# Fitting a minibinder to C11orf68

A methionine at the end of a helix stands out on the human UPF0696 protein C11orf68. Its flexible, oily side chain lies where the strands and first helix of a 92-residue minibinder meet the target.

The target's sequence is: EDGFTAEHLAAEAMAADMDPWLVFDARTTPATELDAWLAKYPPSQVTRYGDPGSPNSEPVGWIAVYGQGYSPNSGDVQGLQAAWEALQTSGRPITPGTLRQLAITHHVLSGKWLMHLAPGFKLDHAWAGIARAVVEGQLQVAKVSPRAKEGGRQVICVYTDDFTDRLGVLEADSAIRAAGIKCLLTYKPDVYTYLGIYRANRWHLCPTLYESRFQLGGSARGSRVLDRANNVELT

The starting binder's sequence is: SVLIRVEIRKGDRTYRFYWVVDSPEELRRFIELILEWLRYLGVDEVTVEVKADSPEEAREIAEILRELFKELGFKDVTIRVEGDKVEVTGTL

Computed backbone of the complex, before any changes:
Amino acid sequence: EDGFTAEHLAAEAMAADMDPWLVFDARTTPATELDAWLAKYPPSQVTRYGDPGSPNSEPVGWIAVYGQGYSPNSGDVQGLQAAWEALQTSGRPITPGTLRQLAITHHVLSGKWLMHLAPGFKLDHAWAGIARAVVEGQLQVAKVSPRAKEGGRQVICVYTDDFTDRLGVLEADSAIRAAGIKCLLTYKPDVYTYLGIYRANRWHLCPTLYESRFQLGGSARGSRVLDRANNVELT
Amino acid sequence: SVLIRVEIRKGDRTYRFYWVVDSPEELRRFIELILEWLRYLGVDEVTVEVKADSPEEAREIAEILRELFKELGFKDVTIRVEGDKVEVTGTL
């Protein structure tokens, strides 16, 4: 529902980031424990605020799975933010290329594929497939929002290391499709998040870099991927 | 446009969030929303830093932030205005 502004969504994301997370960390937890963990904490049943009858008694901001190769590295976020402030006073034009160069210079290169699903079995099944792909090493890290109040869609985020590495981003899309995911995926670099660019803005920057659509009927990849900035199909 | 940096202390952790708005009215709406959430989360201290488009706008924003911090129950509110930049800190 677009009655919620980008400001509203950013504030909710901020709050979720600060609440406790439920984490399966393959770096410290045997893979044989994953199925039990998934059964205990299905995202359609884990409640944002710890409702009676849910598997969690306390608020949960995110449910996450970290793969064995996951290395948290946000890069030089403070330097990125300082350069962004300086750029805004410089009078130089700000374009998507500007943001790309800032991200490269400061090593803030992560990004994520996003999918939105209604609460229920379909969401829980999709998350289980993604979580298994992470633990098996096809993906590096993923998170899913818990069940909020009435009727809202939940989001699964699947992270990649480097949004400028097109092949790596496309490989993550393929791994998601191999897990049986058929919904629309959108890809957003984290640099936009760290600079607070969540919505339409005076620079006309669009945080969504790619769209992936499932392709019925035998594409070798299982999807068509569109570069939103250049309106070019990458498949 | 107005660049906003929110720095939050809760226990021994510090969180930083950034946002861009197009006007002081949008800033008021966003900051009110953020501060309400931070009260719910039980944070210890909040610093809001804003870079405005002019020193005059910065002074207007400083008054908006002062009112919001007080209305939402923050204590020990300090405000610094230097040119086009505003910094407001409050505790819960």

Every structure and outcome here is a computed prediction, and none rests on a binding measurement.

That methionine is the target's M18, surrounded by the binder's I8, Y15, L38 and L41. The binder's first helix runs along the target helix carrying E7 and M14, while its second strand reaches the target's L195 and G196. Each round makes one or more replacements in the incumbent, the best design so far, and is judged against it.

## The strands and the start of the helix

What happens with L3T + K51W? On the binder's first strand, L3 only brushes the target's W84 and Q88, and on its third, K51 just reaches T89.

The pair is predicted to be harmless but brings no gain, so the starting design stays. T3 hydrogen-bonds to the target's Q88, and W51 rests against E85 and Q88. New contacts evidently need not add up to a better design.

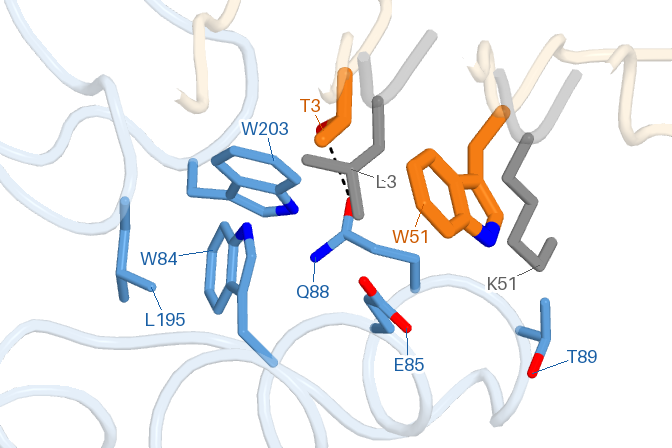
L3T + K51W near the target's E85, Q88 and T89, with old side chains in gray, new ones in orange and target residues in blue. Here and below, any dashes link polar atoms that lie close in one sampled model; some don't hold up in repeat predictions, and the text doesn't count them.

How about D22E + E26K? The binder's D22, in a loop, and E26, in the first helix, both form salt bridges with the target's R199. E26 also lies close to the target's E7.

The modelled interaction gets far stronger, and this design becomes the incumbent. Both bridges to R199 go: E22 merely grazes the target's A200, and K26 lies against F4. Elsewhere, the binder's F30 and L33 gain contacts with A10 and E7 respectively, and its K85 pairs with the target's E85. Relief of the repulsion between E26 and E7 is a plausible cause, though this round cannot separate the two replacements.

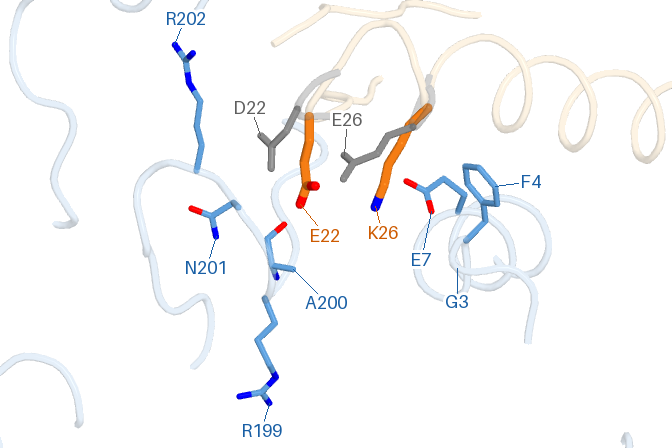
D22E + E26K with the target's F4, E7, R199 and A200.

## The far end of the helix

Does Y40W change anything? The binder's Y40, well along the first helix, makes only faint contact with the target's Y49.

The modelled interaction is about as strong as before, and Y40 stays. The larger ring does settle against Y49, but the binder's W37 loses its own contact there, among other shifts. One tryptophan may simply be taking over from another.

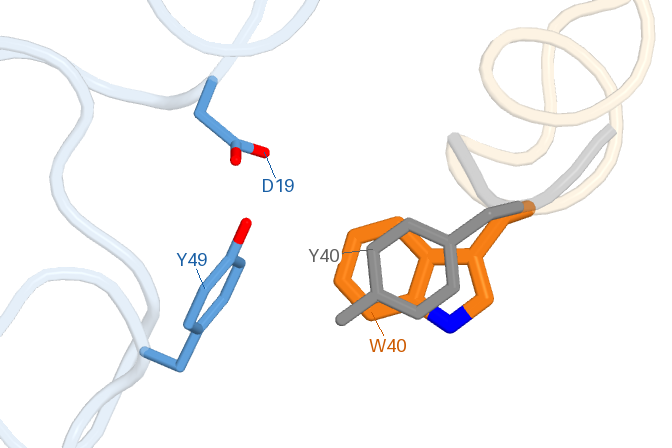
Y40W beside the target's D19 and Y49.

## The loop and the neighboring strands

What would E22F do? In the incumbent, this loop glutamate hardly reaches the target's A200.

It is predicted to be harmful, and E22 is kept. The phenylalanine spreads over the target's A200, N201, R202 and W203, and the binder's second strand gains contacts, while its L33 leaves E7. Perhaps engaging this target loop draws the binder into a less favorable position overall.

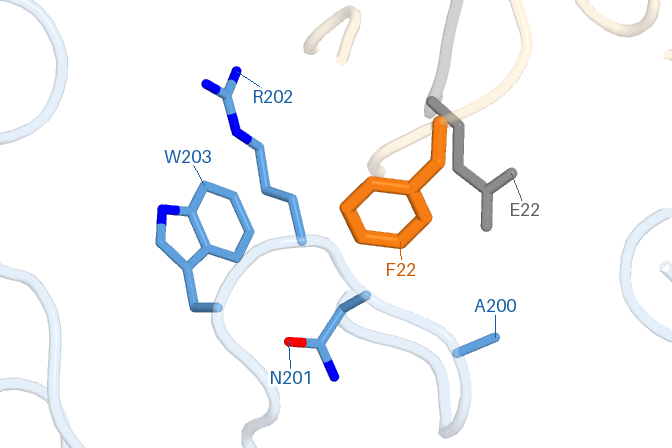
E22F with the target's A200, N201, R202 and W203.

And L3T by itself? The binder's L3 now skims the target's W84, E85 and Q88.

The replacement is predicted to be slightly helpful and joins the incumbent. T3 itself only grazes E85, but the binder's R5 gains a salt bridge and its Y18 a hydrogen bond to that glutamate. The binder's R29 trades contact with F4 for a hydrogen bond to H8, and some second-strand packing is lost. A smaller side chain may give its neighbors room to approach E85. The earlier round with L3T also carried K51W and had a different incumbent, either of which could mask so small a benefit.

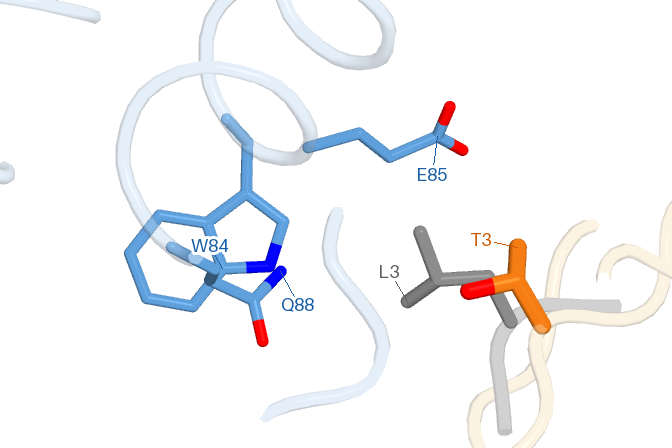
L3T near the target's W84, E85 and Q88.

## Around the methionines

What comes of Y15W, on the second strand, where the binder's tyrosine leans on the target's M18?

The replacement is predicted to be harmless, with no advantage, and is not adopted. W15 leans on M18 too, suggesting that either aromatic ring can cover the methionine. Polar contacts appear elsewhere, including one from the binder's R5 to the target's Q81, without shifting the outcome.

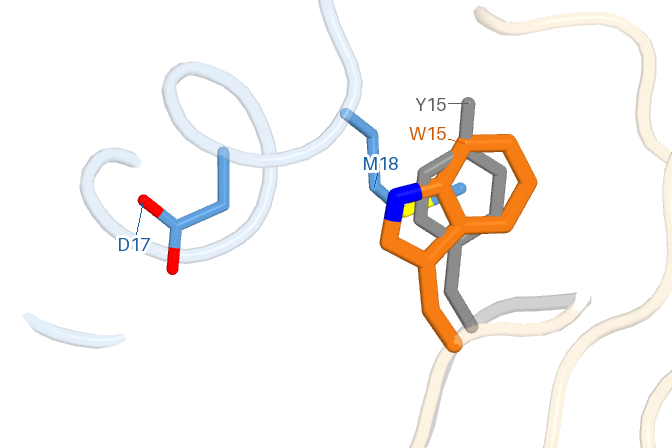
Y15W beside the target's D17 and M18.

How does Y18I + I34Y + L38Y fare? The binder's Y18, on the second strand, touches the target's Q81 and L195 and hydrogen-bonds to E85. In the binder's helix, I34 sits against A11 and M14, and L38 against M14 and M18.

The modelled interaction gets far weaker, and the incumbent stands. The binder can no longer be placed reliably, so its new contacts cannot be read. Tyrosines may be too bulky and polar for the snug patch around M14, and isoleucine cannot make the hydrogen bond of Y18, but no single replacement can be blamed.

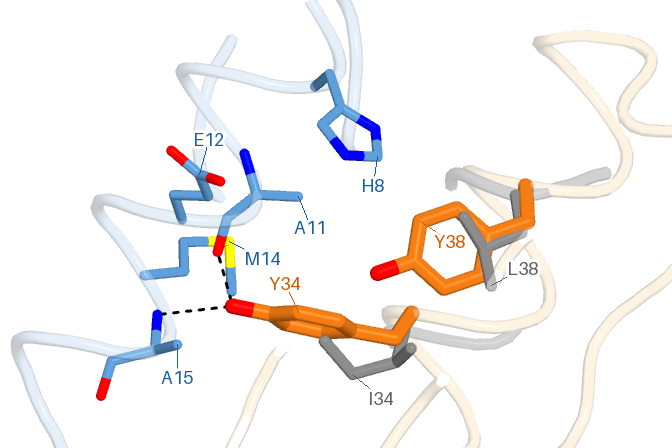
I34Y + L38Y, with the old binder laid onto the new pose, near the target's A11, M14 and A15.

## Across the sheet

What about V6I + V50I? These valines, on the binder's first and third strands, have no lasting contact with the target.

The modelled interaction is essentially unchanged, and the valines remain. Neither isoleucine engages the target, although the binder's K26 now touches G3 and its R29 touches F4. The sheet probably tolerates a little extra bulk here, since both amino acids suit strands.

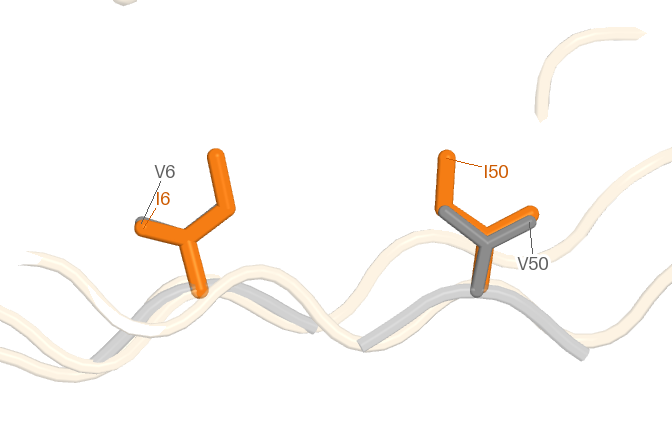
V6I + V50I in the binder, with no target residue near enough to draw.

Where does T3I + R16Y + V20I lead? All three binder strand residues touch the target lightly: T3 at E85, R16 at Q78 and V20 at L195.

Together they are predicted to be slightly harmful and are dropped. I3 presses against E85, Y16 still only brushes Q78, and I20 skims W84, L195 and W203. An oily group beside a carboxylate may be a poor match, consistent with the earlier preference for threonine over leucine, but the three effects are entangled.

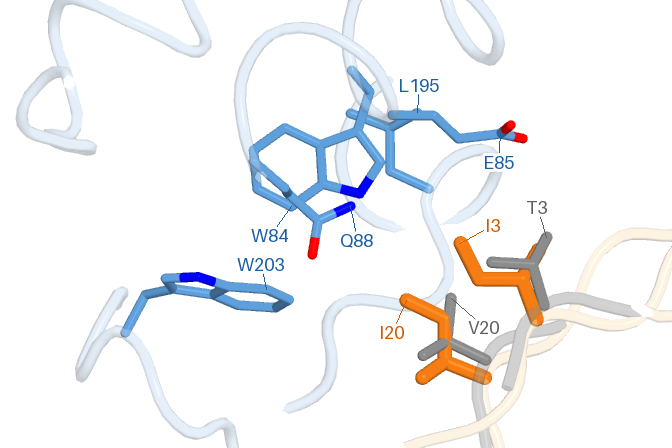
T3I + V20I among the target's W84, E85, L195 and W203.

Does K10R matter? The binder's K10, on the first strand, makes no consistent contact with the target.

It is predicted to be neutral, so the lysine stays. The arginine hydrogen-bonds to the backbone of the target's M18, and the binder's R5 and R29 gain polar contacts, while its W37 loses Y49. Exposed hydrogen bonds compete with water, which may be why these add so little.

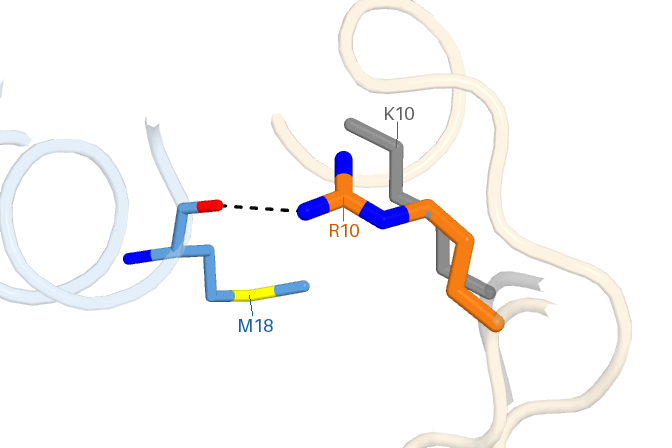
K10R next to the target's M18.

## The two ends of the target's first helix

What follows from Y15W + K26R? The binder's Y15 rests on the target's M18, and its K26 now lies against E7.

The modelled interaction gets stronger, and both replacements enter the incumbent. W15 keeps the contact with M18. R26 forms a salt bridge with E7, hydrogen-bonds to the backbone of G3 and lies along F4. The binder's R29 moves from H8 to F4, and its I34 loses A11. Because Y15W alone changed little in the same incumbent, K26R is the likely source of the gain, though the two could cooperate. Arginine's broad, flat charged group can serve several partners at once, which would suit this corner.

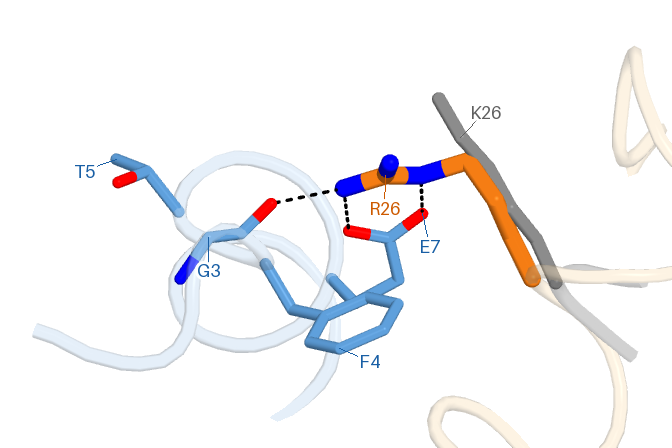
K26R with the target's G3, F4 and E7.

## The second strand and its loop

What does R16Y do alone? The binder's R16 is at the edge of the interface, just within reach of the target's Q78.

It is predicted to be harmless but no help, and R16 stays. The tyrosine touches Q78 just as lightly, which suggests that little depends on this side chain. The binder's Y18 loses its hydrogen bond to E85 at no evident cost.

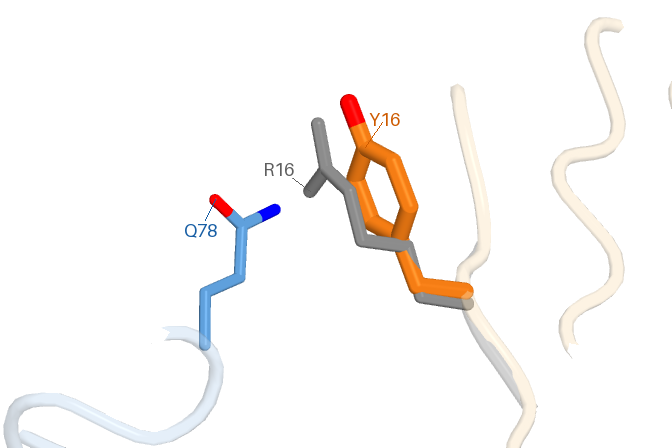
R16Y beside the target's Q78.

What if E22D restores the loop's original aspartate? The binder's E22 still only grazes the target's A200.

The modelled interaction gets weaker, so the glutamate is retained. D22 nestles against the target's N201 and R202 and hydrogen-bonds to the backbone of R202, and the binder's S1, W19 and V20 gain contacts. These additions do not explain the loss. Still, phenylalanine and aspartate both engage this target loop more closely and both fare worse, hinting that a loose approach suits the overall fit.

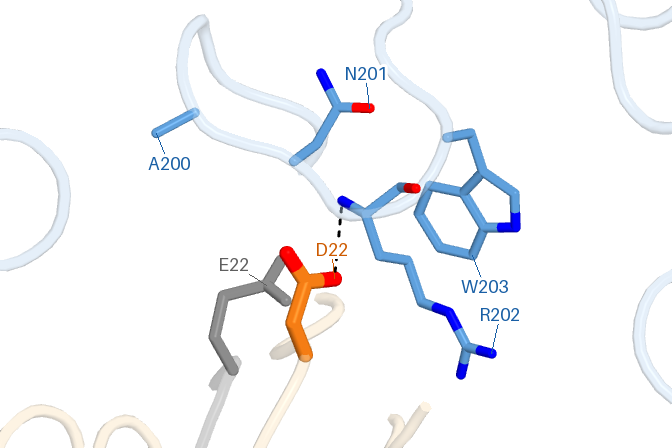
E22D with the target's A200, N201 and R202.

How does V20T turn out? On the second strand, the binder's V20 makes glancing contact with the target's L195 and G196.

The modelled interaction holds level, and the valine stays. T20 hydrogen-bonds to the target's W84 and the backbone of L195, pairs backbone to backbone with G196, and touches W203. These bonds may only repay the cost of stripping water from the polar groups.

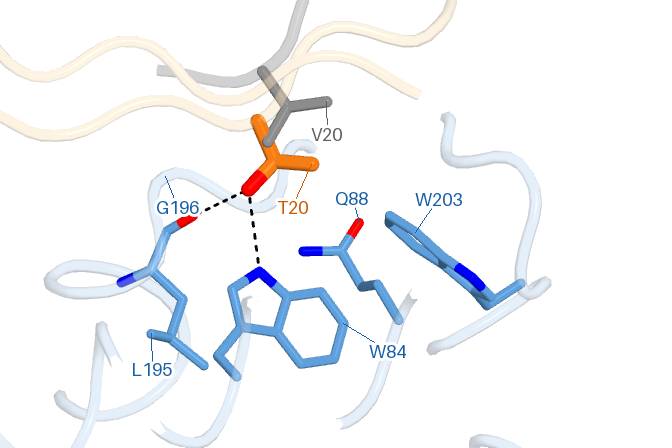
V20T among the target's W84, L195, G196 and W203.

## The whole interface

The best design overall carries L3T + Y15W + D22E + E26R. Its modelled interaction is far stronger than that of the starting design, and its interface is predicted with confidence.

Its sequence is: SVTIRVEIRKGDRTWRFYWVVESPERLRRFIELILEWLRYLGVDEVTVEVKADSPEEAREIAEILRELFKELGFKDVTIRVEGDKVEVTGTL

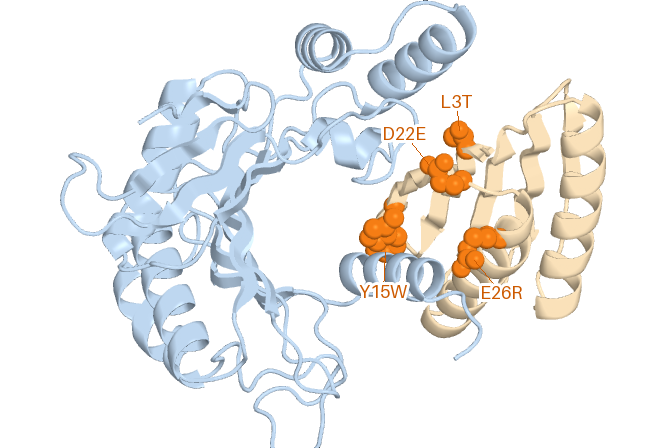
The final complex, with the target in pale blue, the binder in pale orange and side chains that differ from the start as orange spheres.

What, then, does this target want? The predictions favor a hydrophobic cover for its M14 and M18, supplied by the binder's aromatic W15, F17 and W19 and aliphatic I8, I34, L38 and L41. The binder's F30, L33 and W37 extend that cover along the target helix.

At the rim, they favor complementary charge: arginine at binder position 26 facing E7, with R29 near the target's D2 and R5 near its E85. The binder's Y18 spans the target's Q81, E85 and L195. A small polar threonine is mildly preferred at binder position 3, and glutamate is preferred at 22.

They argue against phenylalanine or aspartate at 22, against combining tyrosines at 34 and 38 with isoleucine at 18, and probably against an acidic residue facing the target's E7. Extra contacts around the edge, by themselves, are a poor guide to predicted binding strength.